# Side-chain swaps in a minibinder against a tail fiber protein

Target, a tail fiber protein: MADALASVSNGKLYKGQLLNYYYSRRAESAIGVNGQFLITKGWFGTSSLVTANPTGGWDIANIPLDFANKDLLKKFAECSLICTVSGSTISINATLPEADLPEDKAFDFNTLALVDNKGNIFGVLCCQQDTLHKGKLFTALMTIEQKVA

Starting binder, 73 residues: HLSKKEQLEEIMKFAREQLEKLAEKLKAEDPDAEDWVKILFLSQDGDDVNVALEVLDDHGKSYSAAYSFKLQN

A model of the two together, with the target as the first chain:
């Protein structure tokens, strides 16, 4: 059977951030301003937030709340997000469409952007840099949970 | 004897359990937080499976974990 080793760090291995754009669109949509806010796509690429550490591993800077489309670099794949809701909790599945990647090419990956129906990034996930290619499966599962009193 | 598909299902079950434990710890240590994002990354390259977990709250506090598995025949 498989074994695992885990290390817990205070945000150094991964970072995620819902952006100012997310909160603005959520509020506007609730009162019918500027159309419906829909969670639609994932974009796979890199960002300058993730940099190599000379002693090994990768340093991940805090994700700025105004991270925008221009800050996602070397985008190499796009997926449709599969979303469900239970109560007030949103669940999001972003699966790399690895079968569509070109044969014999590898892509640096450290940043997944979540994109709405207007084509704007509303959330960002950064990770230790990895290499993705055709035949390598990658899935991100995310929940956005709100305290219910 | 578990198939590789069944092993992946067990890995996913384990990963979800660990994610909930991280979330419980964060909620206990930051009880005034009102929003959480829970994240599970899973990648598979042949028989090598890697899982990364993170939970973060609206105060910027977070916990993360990572695991590596090898699927068995």
């Amino acid at each position: 059977m498989a074994d695992a080793l885990a290390s817990v760090s205070n945000g150094k291995l991964y970072k995620g951030q819902l952006l100012n754009y997310y909160y603005s669109r959520r509020a506007e949509s609730a009162i019918g301003v500027n159309g419906q806010f829909l969670i639609t796509k994932g974009w796979f690429g890199t960002s300058s937030l993730v940099t190599a550490n000379p002693t090994g591993g990768w340093d991940i800077a805090n994700i700025p709340l105004d991270f925008a489309n221009k800050d996602l670099l070397k985008k190499f794949a796009e997926c449709s997000l599969i979303c469900t809701v239970s109560g007030s909790t949103i669940s999001i599945n972003a699966t790399l469409p690895e079968a569509d990647l070109p044969e014999d090419k590898a892509f640096d990956f450290n940043t997944l952007a979540l994109v709405d129906n207007k084509g704007n990034i509303f959330g960002v996930l950064c990770c230790q840099q990895d290499t993705l290619h055709k035949g390598k499966l990658f899935t991100a599962l995310m929940t956005i949970e709100q305290k219910v009193a | 004897h578990l198939s590789k598909k069944e092993q992946l299902e067990e890995i996913m079950k384990f990963a979800r359990e660990q994610l909930e434990k991280l979330a419980e710890k964060l909620k206990a240590e930051d009880p005034d937080a009102e929003d959480w994002v829970k994240i599970l990354f899973l990648s598979q390259d042949g028989d090598d499976v890697n899982v990364a977990l993170e939970v973060l709250d609206d105060h910027g506090k977070s916990y993360s974990a990572a695991y590596s598995f090898k699927l068995q025949n």

The site centred on the target segment from Leu137 to Lys147, which paired through backbone hydrogen bonds with the binder's first strand and the preceding loop. The binder's first helix also reached this segment, while its second and third strands lay against target residues between Ala2 and Gly16. All structures and outcomes described here were computed rather than measured, and may not reflect real binding.

## Design 1: p.Trp36Leu and p.Tyr63Gln

Next to the starting binder, the variant with p.Trp36Leu and p.Tyr63Gln was predicted to bind worse. In the binder's first strand, Trp36 had covered target Glu145, Gln146 and Lys147, whereas leucine kept only the backbone bond to Glu145. In the third strand, Gln63 lost the tyrosine's contact with target Val8. Either missing ring could have been responsible.

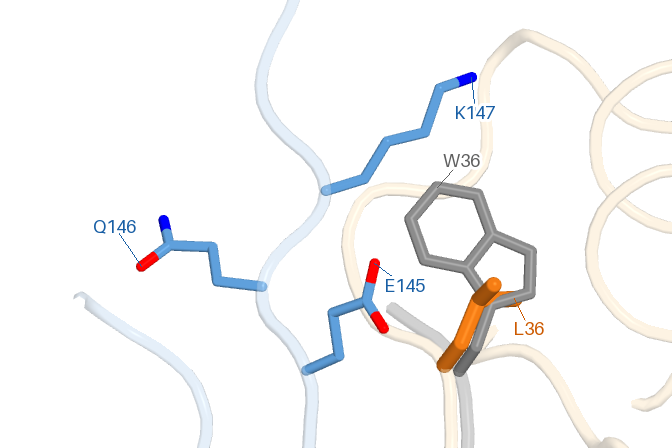
The p.Trp36Leu swap, with the old side chain in gray, the new one in orange, and target Glu145, Gln146 and Lys147 in blue. Only one of the repeated predictions is pictured each time, with dashes for its possible hydrogen bonds; the discussion ignores those that don't recur across predictions.

## Design 2: p.Phe41Tyr

For p.Phe41Tyr, the prediction was about the same binding. Both rings reached from the first strand to target Tyr14, Leu125, Phe138 and Ala140, so this largely nonpolar patch apparently accepted a hydroxyl without benefit. The starting binder remained the running best.

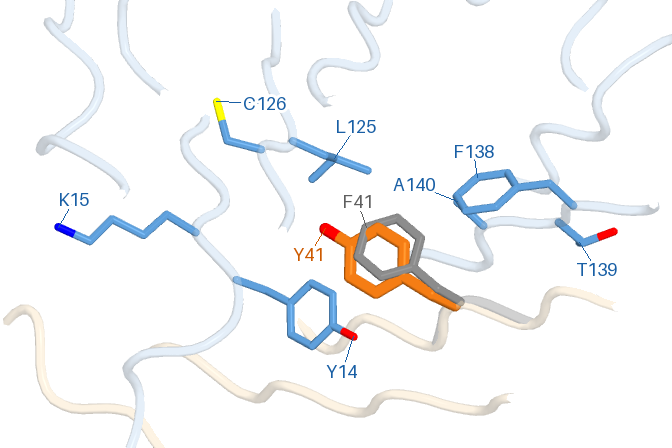
The p.Phe41Tyr swap among target Tyr14, Leu125, Phe138 and Ala140.

## Design 3: p.Trp36Ser

With p.Trp36Ser built in, the binder was expected to be a far looser partner. Serine only grazed the target, losing both the ring's contacts and the backbone bond to target Glu145. Binder Lys38 also lost its salt bridge to that residue. The large indole probably helped to seat this end of the strand.

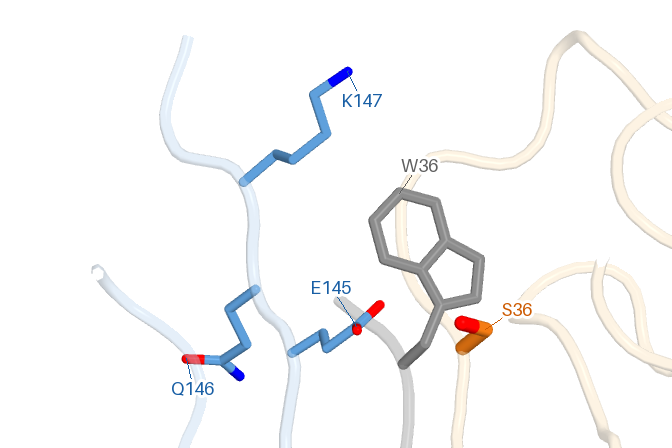
The p.Trp36Ser swap beside target Glu145, Gln146 and Lys147.

## Design 4: p.Glu34Gln and p.Val37Glu

After p.Glu34Gln and p.Val37Glu, predicted affinity worsened. In the binder's loop, Gln34 kept the backbone bond to target Lys147 but no longer nestled against it. On the first strand, Glu37 still met target Leu18. Placing a carboxylate against leucine was a plausible cost, although neither swap was tested alone.

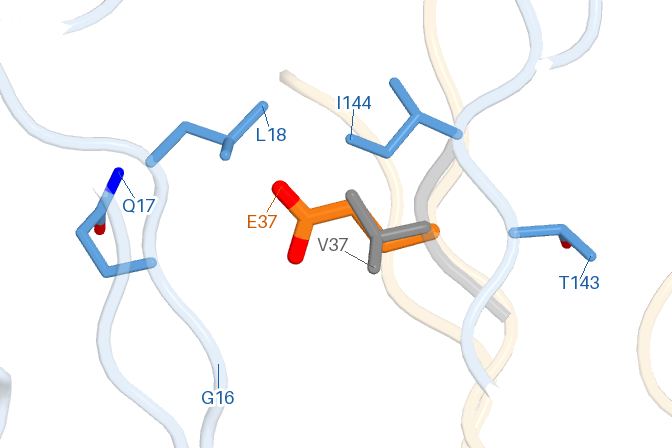
The p.Val37Glu swap near target Leu18, Thr143 and Ile144.

## Design 5: p.Tyr63Asp

Compared with the running best, the p.Tyr63Asp variant was predicted to bind about equally well. Aspartate gave up the contact with target Val8, which therefore seemed dispensable. This pointed to the loss of binder Trp36 as the likelier cost in design 1.

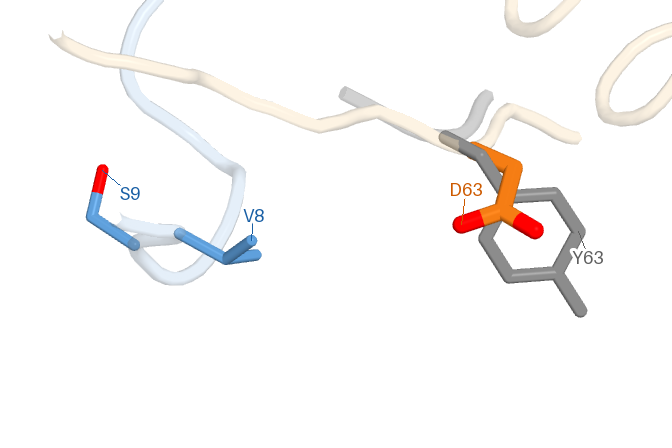
The p.Tyr63Asp swap beside target Val8 and Ser9.

## Design 6: p.Leu53Arg

The computed result for p.Leu53Arg was weaker binding. Binder Leu53, on the second strand, had only brushed target Tyr14, and arginine found no lasting partner. Contacts elsewhere were both gained and lost, and did not clearly explain the decline.

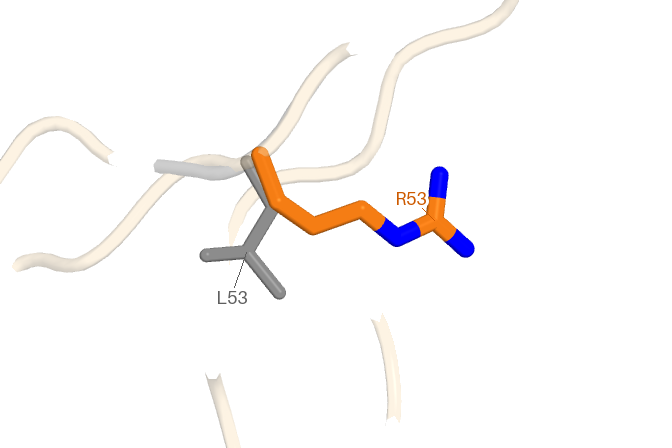
The p.Leu53Arg swap, with no target residue near enough to be shown.

## Design 7: p.Asp35Glu

Introducing p.Asp35Glu made the binder a tighter predicted partner. At the start of the first strand, aspartate had hardly reached the target. Glutamate formed a salt bridge with target Arg26, hydrogen-bonded to Tyr23, and rested against Tyr23 and Ile144. One extra methylene apparently brought the same charge within reach of the target's helix. This design became the running best.

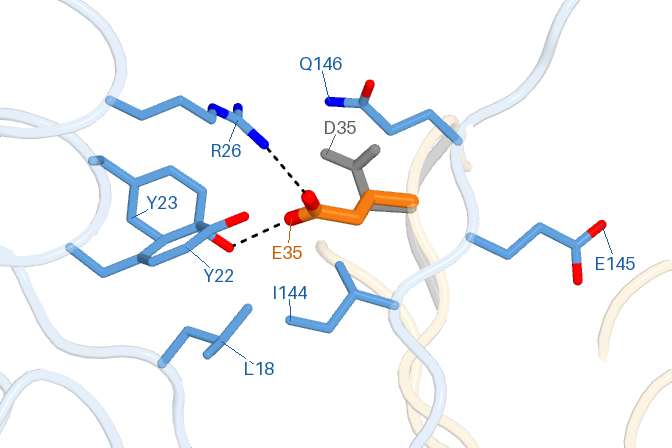
The p.Asp35Glu swap with target Tyr23, Arg26 and Ile144.

## Design 8: p.Lys38Ala

With p.Lys38Ala, predicted affinity was roughly maintained. Alanine kept the first strand's backbone bond to target Thr143 but lost the salt bridge to Glu145. That bridge seemed to add little, perhaps because binder Lys27 also paired with the same glutamate. The swap was not retained.

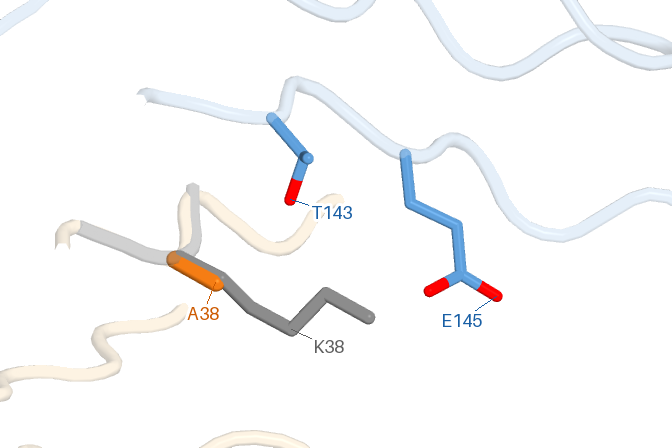
The p.Lys38Ala swap beside target Thr143 and Glu145.

## Design 9: p.Leu40Arg

Relative to the running best, the p.Leu40Arg variant was predicted to bind better. This first-strand position kept its backbone bond and close fit with target Leu141 and added a hydrogen bond to Thr139. Arginine's aliphatic stem probably stood in for leucine while its tip supplied the polar contact. Binder Ile39 also gained contact with target Met142, while binder Met12 left target Leu141. The swap was carried forward with p.Asp35Glu.

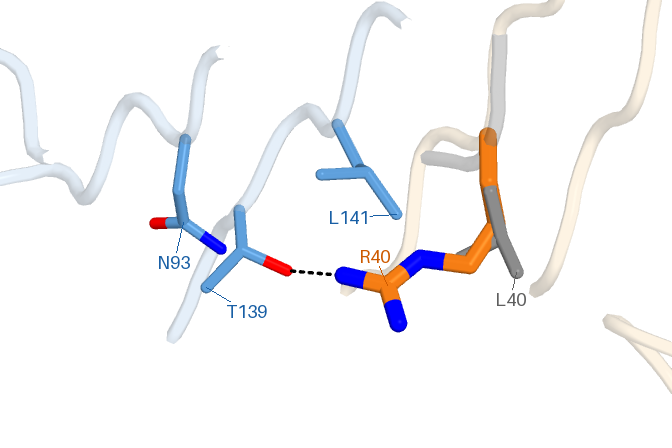
The p.Leu40Arg swap with target Asn93, Thr139 and Leu141.

## Design 10: p.Glu34Gly and p.Lys38Tyr

For p.Glu34Gly with p.Lys38Tyr, modelled binding was about the same. Binder Gly34 kept only the backbone bond to target Lys147. Binder Tyr38 lay against target Glu145 and replaced the salt bridge with a hydrogen bond. Both positions appeared tolerant while their backbone bonds persisted, and neither swap was kept.

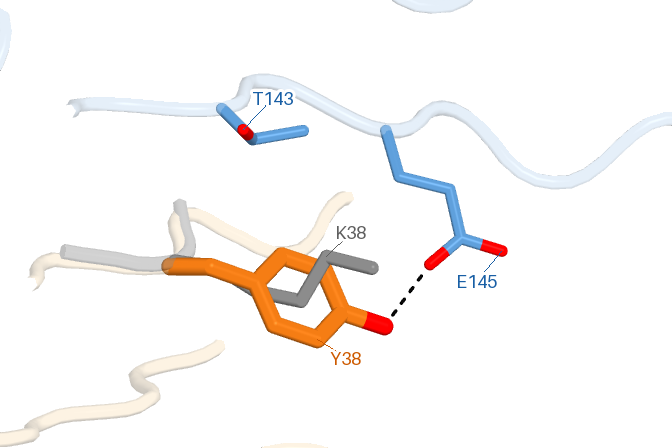
The p.Lys38Tyr swap beside target Thr143 and Glu145.

## Design 11: p.Lys38Arg and p.Leu56Pro

With p.Lys38Arg and p.Leu56Pro built in, the binder was expected to be a much looser partner. Arginine reproduced the lysine's contacts, and proline, like leucine, only skimmed target Gly16, but binder Val37 lost contact with target Leu18. Proline lacks an amide hydrogen and restricts the backbone, so it may have distorted the second strand, although its effect was not isolated.

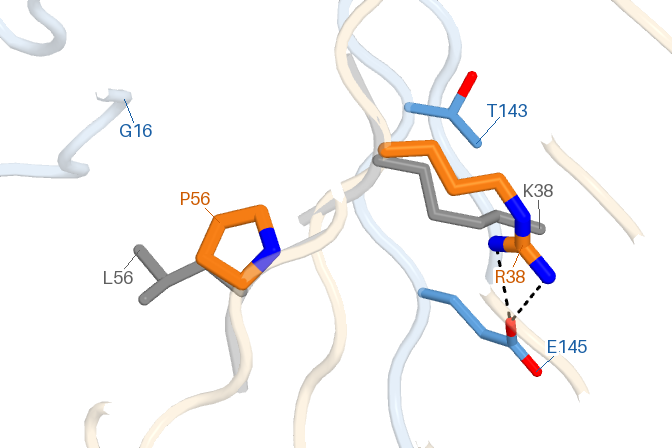
The p.Lys38Arg and p.Leu56Pro swaps with target Gly16, Thr143 and Glu145.

## Design 12: p.Gln44Phe and p.Ser68Phe

After p.Gln44Phe and p.Ser68Phe, predicted affinity fell sharply. On the binder's first strand, Phe44 kept the contacts with target Leu137, and on the third, Phe68 gained a backbone bond and close contact with target Leu5. However, binder Ile39, Arg40 and Asp45 lost interactions with target Met142, Thr139 and Lys136, respectively. The added bulk may have shifted the paired strand, but neither swap could be singled out.

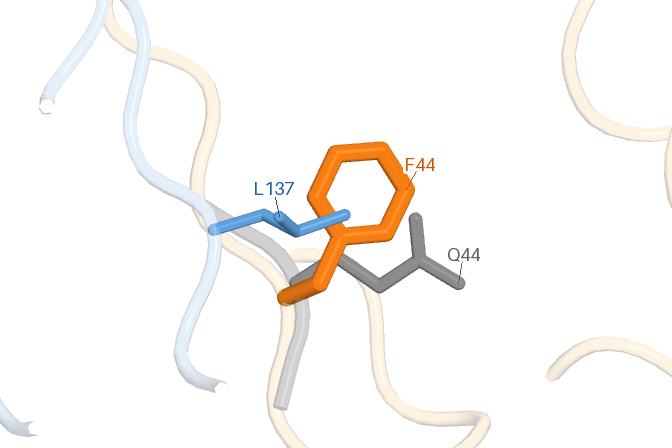
The p.Gln44Phe swap beside target Leu137.

## Design 13: p.Trp36Met and p.Lys70Arg

Next to the running best, the variant with p.Trp36Met and p.Lys70Arg was predicted to bind worse. Like leucine earlier, binder Met36 kept only the backbone bond to target Glu145, and binder Arg40 lost its bond to target Thr139. Third-strand Lys70 had only a marginal contact with target Ala4 to lose, making the missing indole the likelier cause.

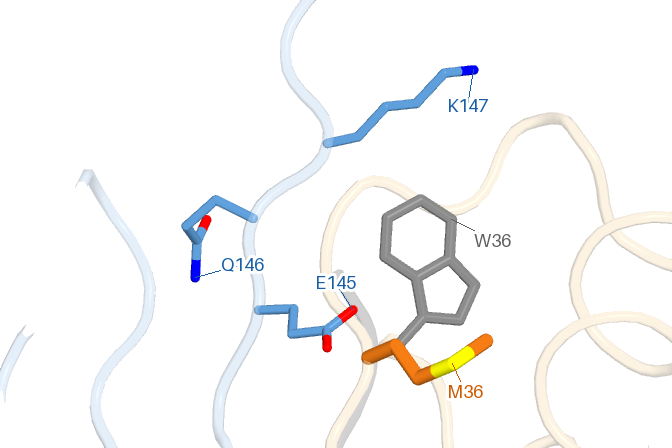
The p.Trp36Met swap beside target Glu145, Gln146 and Lys147.

## Design 14: p.Ala52Gly and p.Leu56Val

The computed result for p.Ala52Gly with p.Leu56Val was better binding. On the binder's second strand, Gly52 largely gave up alanine's contact with target Tyr14, and Val56 remained marginal to target Gly16. Binder Phe41 gained target Cys127, while binder Ile39 lost target Met142. These contacts did not readily explain the gain. Valine's preference for strands may have helped, but the swaps were not separated. Both joined the running best.

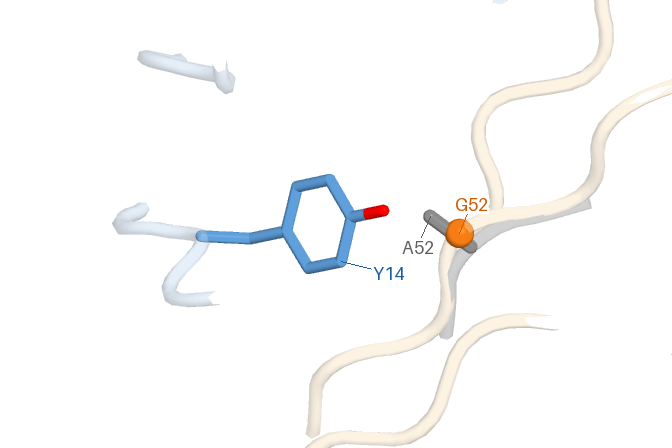
The p.Ala52Gly swap beside target Tyr14.

## Design 15: p.Lys27Asn and p.Tyr67Thr

Introducing p.Lys27Asn and p.Tyr67Thr left the binder an essentially unchanged partner in the prediction. In the binder's first helix, Asn27 lost the salt bridge to target Glu145, although binder Lys38 kept its own. On the third strand, Thr67 left target Val8 and only grazed Ala4. Both lost contacts seemed minor, and the swaps were not retained.

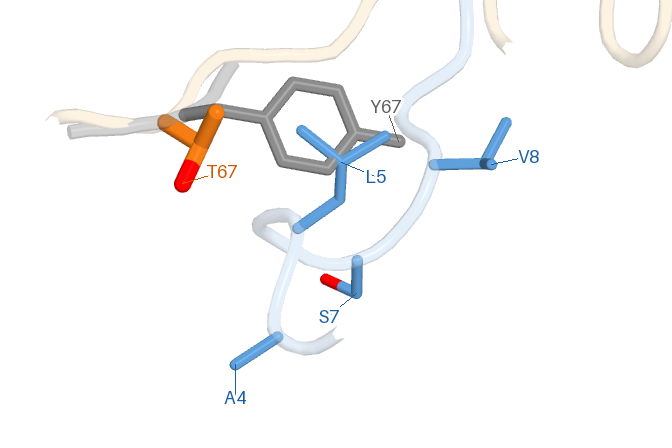
The p.Tyr67Thr swap near target Ala4, Leu5, Ser7 and Val8.

## Design 16: p.Glu10Ile and p.Tyr67Arg

With p.Glu10Ile and p.Tyr67Arg, predicted affinity held about level. In the binder's first helix, Ile10 lost a faint contact with target Met1, while binder Arg67 lay against Met1 instead of target Val8. This again suggested few demands at position 67. Neither swap was kept.

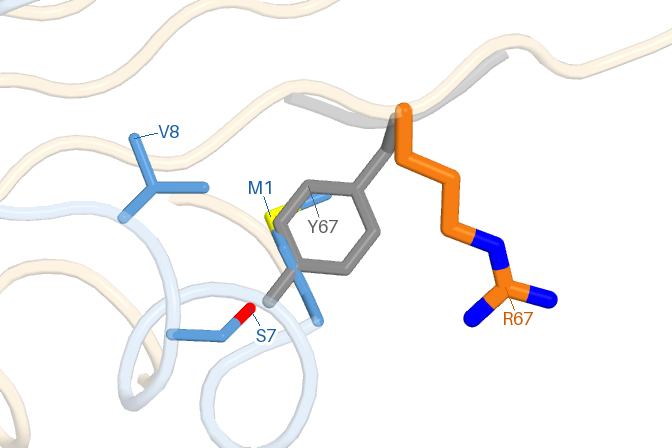
The p.Tyr67Arg swap near target Met1, Ser7 and Val8.

## The best design

Design 14 was the best overall, carrying p.Asp35Glu, p.Leu40Arg, p.Ala52Gly and p.Leu56Val. It was predicted to bind far better than the starting binder, and its interface was modelled with confidence.

Final binder: HLSKKEQLEEIMKFAREQLEKLAEKLKAEDPDAEEWVKIRFLSQDGDDVNVGLEVVDDHGKSYSAAYSFKLQN

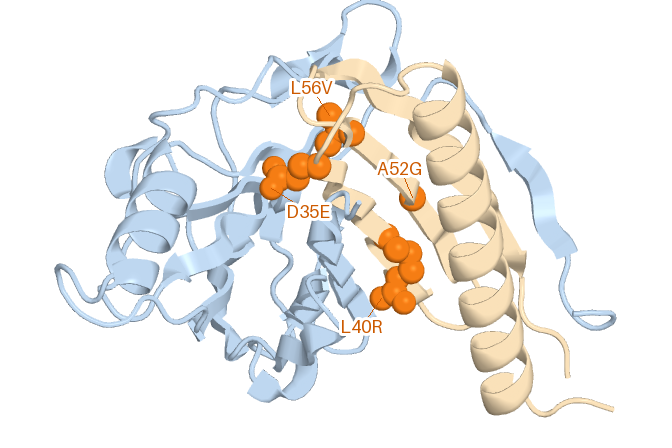
The final complex, with the target in pale blue, the binder in pale orange, and side chains that differ from the start as orange spheres.

## What this target wants from a binder

The predictions favored a binder whose residues 34 to 44 paired through their backbone with target Leu137 to Lys147. Along that stretch, they preferred glutamate at 35 to reach target Tyr23 and Arg26, tryptophan at 36 to cover target Glu145 to Lys147, and arginine at 40 to engage target Thr139 and Leu141. The best design also kept nonpolar Val37 and Ile39 against target Leu18 and Leu125, and either phenylalanine or tyrosine served at 41. On the second strand, Gly52 and Val56 were favored as a pair.

Binder positions 27, 34, 38, 63 and 67 each accepted quite different side chains. The predictions disfavored shrinking binder Trp36 or placing arginine at 53. On the less certain evidence of paired swaps, they also argued against a carboxylate at 37, proline at 56, and phenylalanines at both 44 and 68.